The target is a YbaB/EbfC family DNA-binding protein from Kibdelosporangium. Its site combines an N-terminal helix, a histidine-bearing loop and a later helix that runs into a proline-rich loop.

Target sequence: MSPSLDDLAALHRRVAEISVSVTAPRKIVTVTVGQHGQITDLQFPSSAYLGLTPADLATTVMRTLRQAQAQARERVATLLAPVVPPHFDLTGPLPVETDEPDESGIFRKLIS

Starting design, a helical minibinder of 86 residues: SEESEEKEKELFSRLFDVFKKFFPSDVARILANIVTDLVMAFPEKEALSIASYFIFKQGREQGKSDKEIKRVVKKVKKVIREFFAQ

Backbone model:
């Protein structure tokens, strides 16, 4: 399926709406990130964080942030799947420069 | 973070500057937005591959020659590679 300009605009708007929240075990912290992994919110949903040293709390926040960022990236990849040709493998061999794409060889040229 | 937001804003600006010299402003903005989304979400090689695909499709739809499109793709790839190198 070849994306139109309108398809790309709609995709960007859907990406811009991505918001992912992850809550650490024992409800220590909830981190929310946007479409590019940027932190948009940090909450302590209970008093559980008081049981941690500052170092352990920082570690928990960073782990939770990385989890949220990974989930946001996965959602962007899911949104891209319908607009990429079926033979394009987002997890496959890395692309190289290509001079000219066509439907039959577009990703083969990008990979070579 | 404020550093991450500055890097994203710079990336968009550089991409938009490349695209607007070749495409109408509305097309350039859409492409700069979607390529920024790709770069911020994916590893470098995937971002390069998908961005190149979108630029070729849109360039041909806008009536651009393949030679002109290849020049734009080369400039965009340089911007993307430099972003990942910092």

All structures here are computed rather than measured, and each change in binding reflects how a structure prediction model rates that variant's interface.

At the start, binder helix 2 lays V27, I30 and I34 along target L5, L8, A9, L11 and H12, while binder D37 hydrogen-bonds to target H12 and H36. Binder L38, A41 and F42 cover target V76, A77 and L80. Binder helix 3 reaches the target's N terminus and proline-rich loop. This design is the first baseline, and each mutant is built on and compared with the baseline of the moment.

## Mutant 1: I50A

I50A is predicted to improve binding. The isoleucine in binder helix 3 only grazes target F88, whereas alanine settles against target V84. The pose shifts: binder F42 also reaches V84, and the hydrogen bond to the target P3 backbone passes from binder Q58 to K57. Removing the branched side chain may let the helix seat differently. I50A enters the baseline.

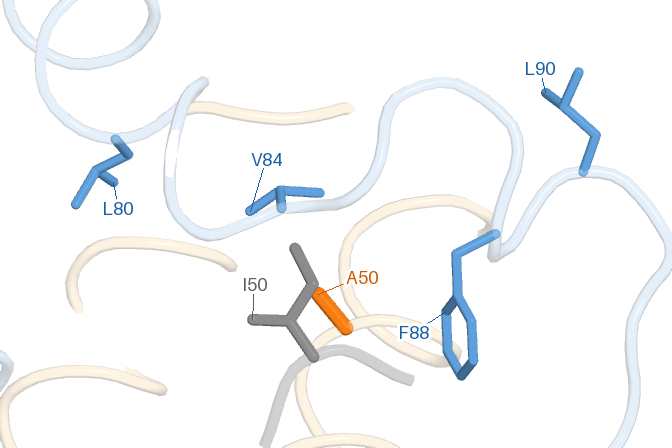
I50A near target L80, V84, F88 and L90, with the old side chain gray, the new one orange and target residues blue. Dashes in these pictures mark polar contacts in a single prediction; the discussion ignores those that don't recur across predictions.

## Mutant 2: E46K

Against the baseline, the predicted outcome for E46K is a gain. The glutamate in helix 3 has no lasting target contact. Lysine lies against target F88, L90 and L94 and hydrogen-bonds to the backbone of D89, L90 and G92. As the binder moves, its F42 picks up target F88 and L90 and leaves L80. Lysine plausibly suits this loop by offering a hydrocarbon stem to the nonpolar side chains and an amine to the carbonyls. Losing a negative charge near target D89 may also help. E46K is carried forward.

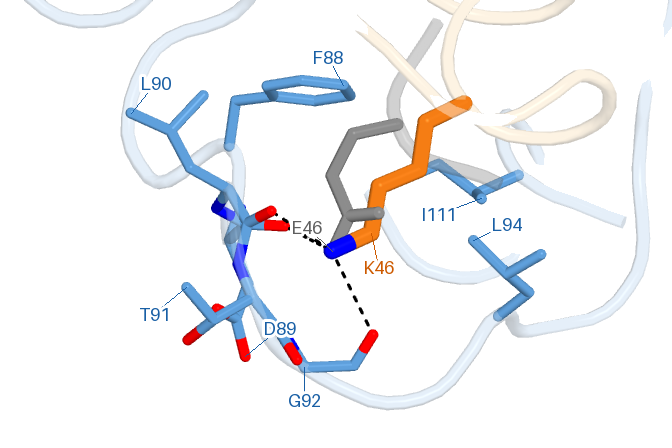
E46K beside target F88, D89, L90, G92 and L94.

## Mutant 3: F42D

Modelled binding of the F42D mutant trails the baseline by a wide margin. From the loop between binder helices 2 and 3, phenylalanine contacts target A77, F88 and L90. With aspartate, the binder cannot be placed reliably, so there are no new contacts to read. The likely cause is that a short, charged side chain cannot replace an aromatic ring in a hydrophobic patch. F42 stays.

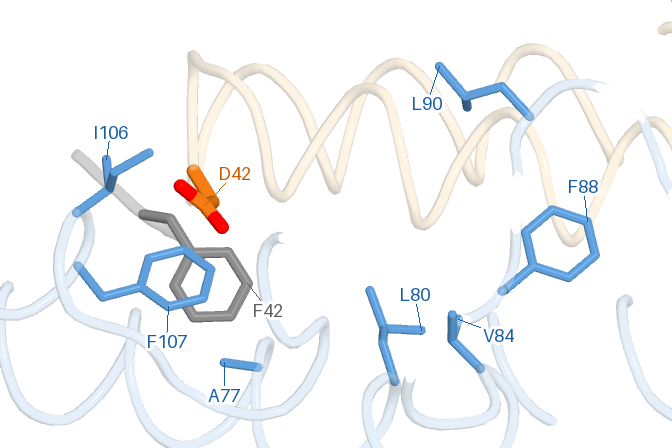
F42D with target A77, L80, V84, F88 and L90.

## Mutant 4: K46L

The prediction for K46L suggests essentially unchanged binding. Leucine keeps the contact with target F88 but gives up L90, L94 and the backbone hydrogen bonds. Those bonds therefore seem dispensable when a nonpolar side chain meets F88. The baseline keeps K46.

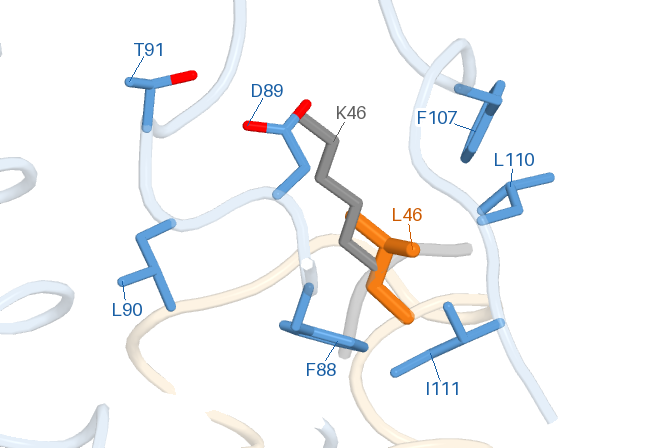
K46L alongside target F88, D89, L90 and T91.

## Mutant 5: K46N

Next is K46N, and the predicted call is sharply reduced binding. Asparagine still touches target L90 and bonds to the D89 backbone, but loses F88, L94 and the other backbone bonds. In the altered pose, binder F42 also leaves target F88. Since leucine is tolerated, the trouble may be that this short, polar side chain offers too little nonpolar surface. The replacement is dropped.

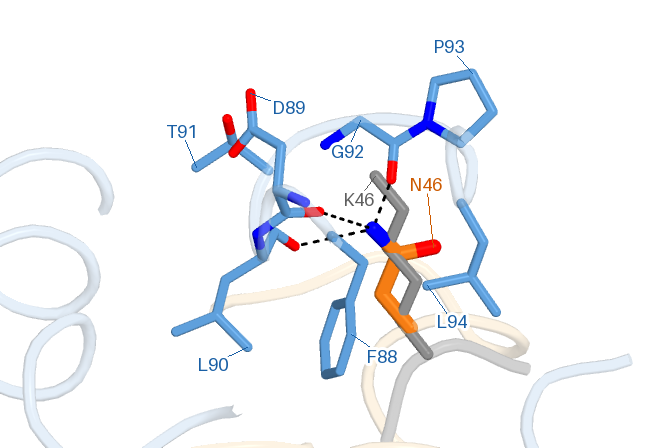
K46N with the target loop from F88 to L94.

## Mutant 6: Y53Q

In summary, Y53Q is a neutral change in the model. The tyrosine in helix 3 spreads over target V83, V84, P85 and P101, while glutamine meets P85 and F88. Elsewhere, binder L38 gains target V83, and binder I34 loses target L11. An aromatic ring does not appear necessary here. Y53 remains in the baseline.

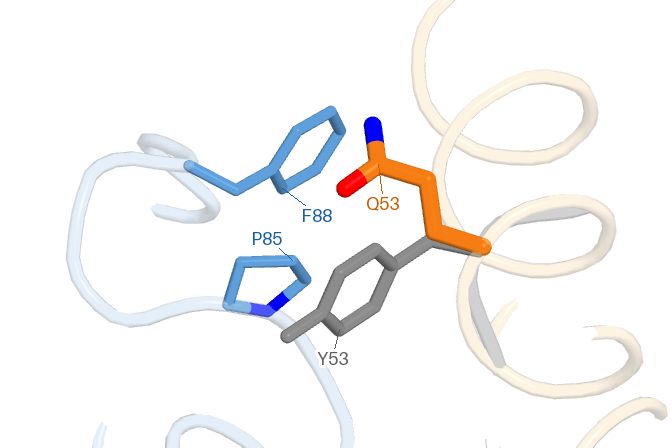
Y53Q near target P85 and F88, with the old binder overlaid on the new pose.

## Mutant 7: Y53R

Y53R is predicted to make no real difference to binding. Of the tyrosine's partners, arginine retains only target P85. The binder repositions, so that its A50 meets target V84 and its K57 meets P85, while its F42 and K46 leave F88. These gains and losses may offset each other. The baseline is unchanged.

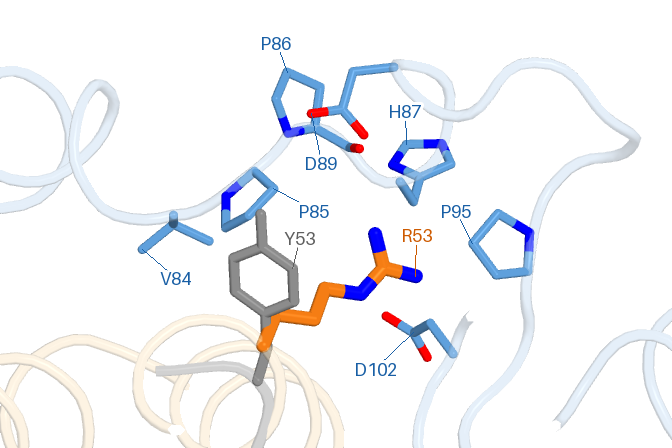
Y53R among target V84, P85, P86, H87 and D89.

## Mutant 8: Y53F

Relative to the baseline, the computed outcome for Y53F is a loss. Without the hydroxyl, the ring contacts only target P85, and binder F42 slips off target F88 as the pose changes. Arginine loses the same contacts without penalty, so they do not explain the result. One possibility is that position 53 prefers a polar tip, which tyrosine, glutamine and arginine share. Tyrosine is retained.

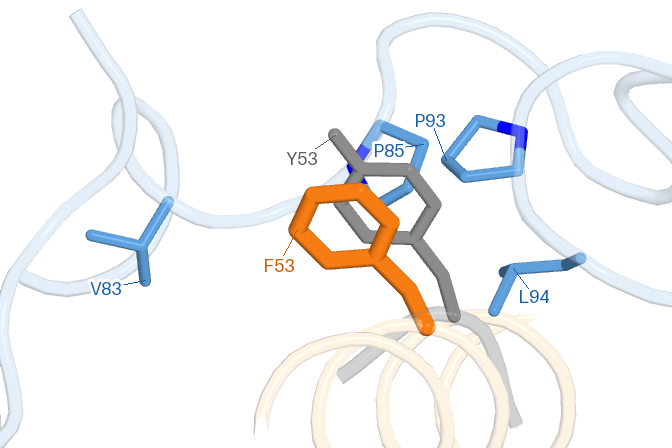
Y53F near target V83, P85, P93 and L94, with the old binder superimposed on the new pose.

## Mutant 9: A50L

Predicted binding of the A50L mutant resembles that of the baseline. Alanine at this stage touches target F88, and leucine extends to V84 and L90 as well. Binder F42 and K46 both lose F88, which may cancel the benefit. Because leucine fits, size alone is unlikely to be the original isoleucine's drawback, and branching next to the backbone is a better candidate. A50 stays.

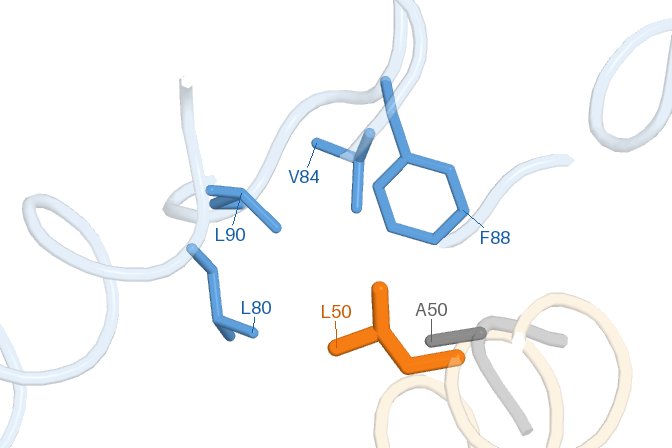
A50L facing target L80, V84, F88 and L90.

## Mutant 10: K77P

Modelling K77P suggests about the same binding to the target. The lysine in binder helix 4 forms a salt bridge with target D99, whereas proline has no consistent partner, and the pose shifts. That salt bridge apparently contributes little. Proline generally destabilizes helices, so a neutral interface prediction is no assurance about folding. It is not adopted.

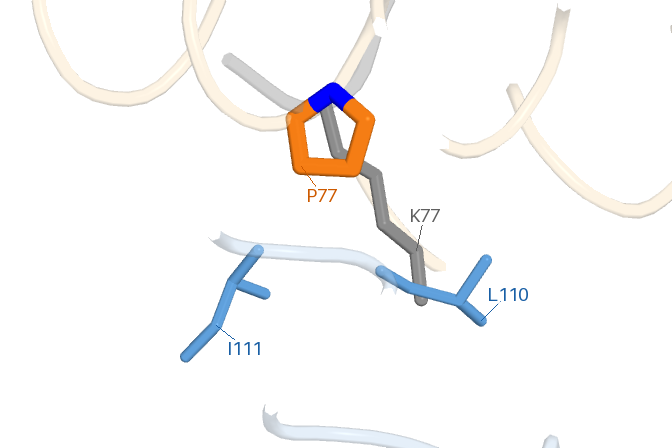
K77P with target L110 and I111, the old binder laid over the new pose.

## Mutant 11: K46R

For K46R, the predicted call is reduced binding. Arginine keeps the positive charge, bonds to the backbone of target D89 and G92, and rests against D89, L90 and L94. It loses target F88, as does binder F42. Charge alone thus seems insufficient, and the broad guanidinium group may fit the loop less well. Among the side chains tried here, the better ones touch F88, although Y53R and A50L lose that contact at no apparent cost. Lysine is kept.

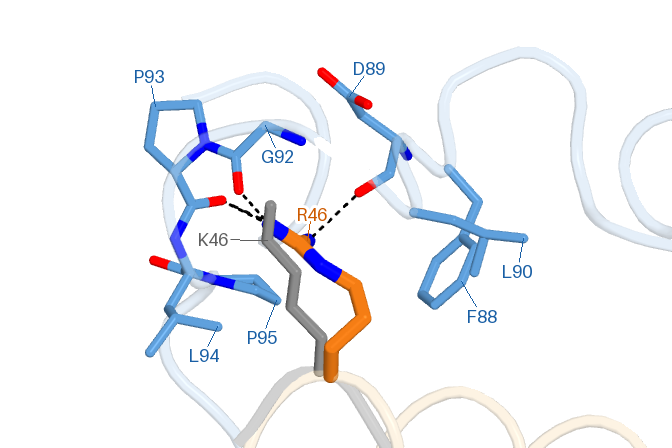
K46R beside target F88, D89, L90, G92 and L94.

## Mutant 12: A41Q

A41Q amounts to a predicted setback. The alanine at the end of binder helix 2 touches target V76. Glutamine adds A77, L80 and a hydrogen bond to the R73 backbone, but the binder moves: its I34 loses target H12, its D37 loses V15 and its F42 loses A77. The larger side chain may be gaining local contacts at the expense of the whole helix's fit. The baseline retains A41.

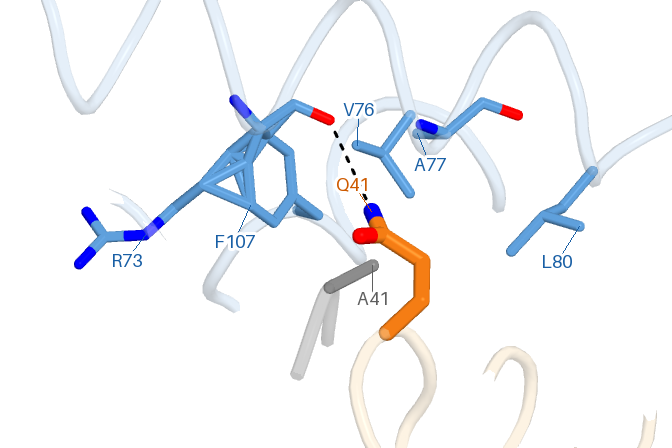
A41Q with target R73, V76, A77 and L80.

## Mutant 13: K57Q

K57Q is expected to leave binding about where it is. Both side chains hydrogen-bond from helix 3 to target S2. A shift in pose also brings binder Y53 to target P86 and binder E61 to S2. A neutral amide appears to serve as well as a charged amine here. The replacement is not carried forward.

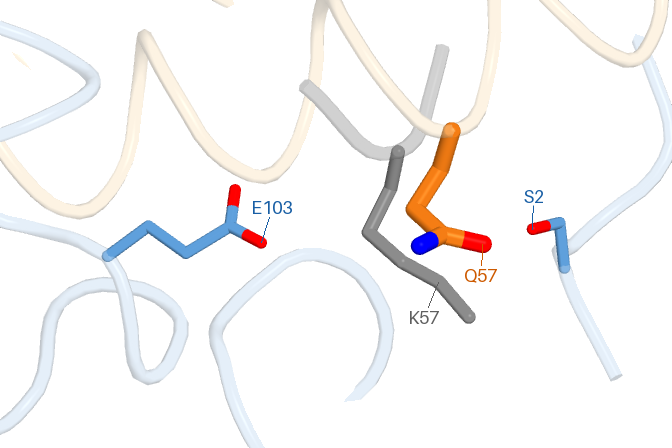
K57Q near target S2 and E103.

## Mutant 14: E8M

Compared with the baseline, the predicted outcome for E8M is a wash. The glutamate in binder helix 1 lies against target H36 and hydrogen-bonds to it. Methionine preserves the contact without the bond. In the shifted pose, binder D37 bonds to H36 instead, which may compensate. E8 stays.

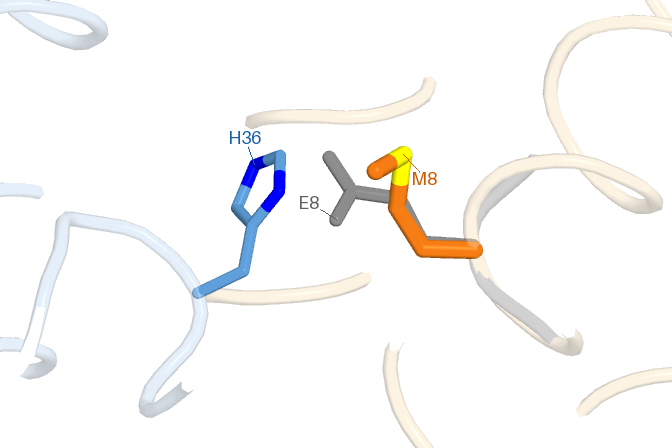
E8M beside target H36, with the old binder overlaid on the new pose.

## Mutant 15: S49E

Computed binding of the S49E mutant surpasses that of the baseline. The serine in helix 3 only brushes target F88, while glutamate lies against both P85 and F88. As the pose adjusts, binder K46 bonds to the target T91 backbone, binder A50 reaches target V84, and binder Y53 reaches target P86. The replacement may help helix 3 settle along the proline-rich loop. S49E joins the baseline.

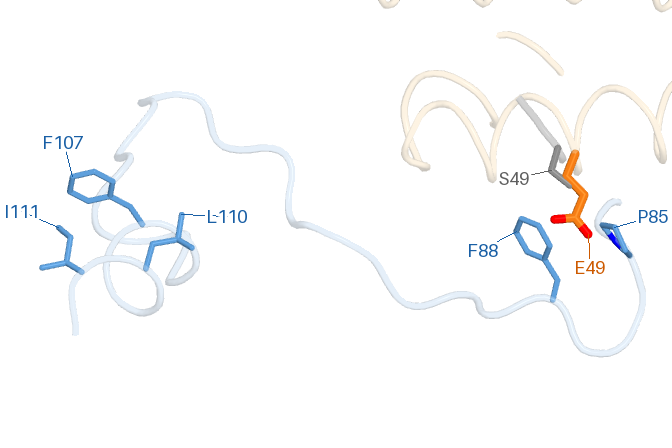
S49E with target P85, F88, F107, L110 and I111.

## Mutant 16: E49D

The model suggests that E49D leaves binding roughly unchanged. The shorter aspartate loses target F88 and scarcely reaches P85. Glutamate's direct packing therefore cannot readily explain its advantage over serine. The shared negative charge may matter, but the contacts do not show how. E49 is retained.

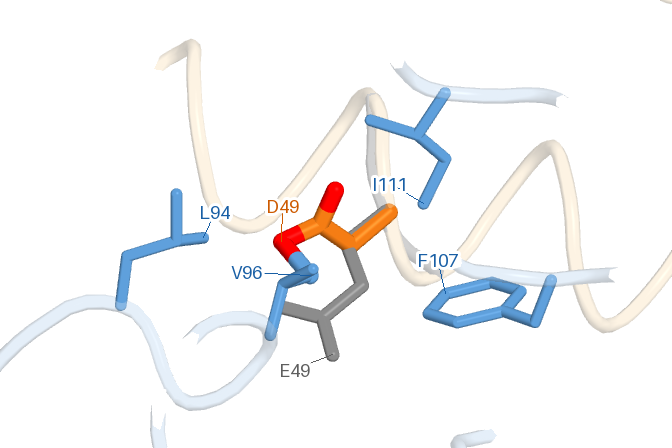
E49D with target L94, V96, F107 and I111, the old binder superimposed on the new pose.

## Final design

The best design carries E46K, S49E and I50A, all in helix 3. Its predicted binding is far better than that of the starting design, and its interface is modelled with confidence.

Final sequence: SEESEEKEKELFSRLFDVFKKFFPSDVARILANIVTDLVMAFPEKKALEAASYFIFKQGREQGKSDKEIKRVVKKVKKVIREFFAQ

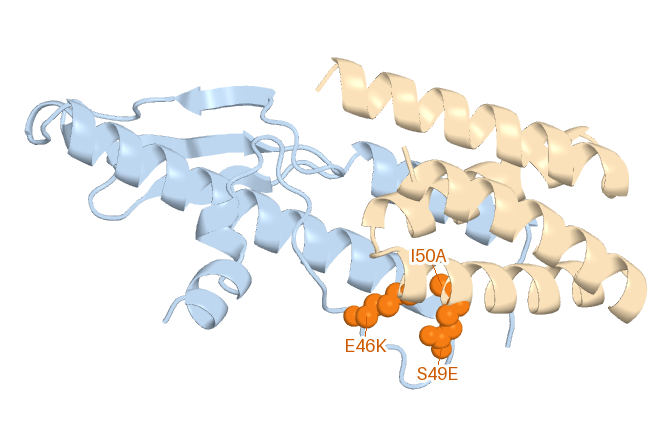
The whole final complex, with the target pale blue, the binder pale orange and the side chains that differ from the start as orange spheres.

## What the target wants

The predictions favor a largely hydrophobic face on two helices, edged with polar groups. Binder V27, I30, I34, L38 and F54 cover nonpolar target residues including L5, L8, L11, L80 and V83, and binder D37 bonds to target H12. None of these is varied, so their roles are inferred from the structure alone.

At the target's proline-rich loop and the helix before it, the predictions favor phenylalanine at binder position 42 and a small residue at 41. Position 46 does well with lysine, which in the final model contacts target F88, bonds to the loop backbone and forms a salt bridge with D89, although leucine does about as well. Position 49 takes either acidic residue, 50 takes alanine or leucine, and 53 takes a side chain with a polar tip. Binder positions 8, 57 and 77 each tolerate the one replacement tried.

The predictions weigh most heavily against aspartate at 42 and asparagine at 46. They also disfavor glutamate or arginine at 46, glutamine at 41, serine at 49, isoleucine at 50 and phenylalanine at 53. Extra contacts at one residue do not reliably improve predicted binding, so each replacement is best judged by how the whole binder then sits.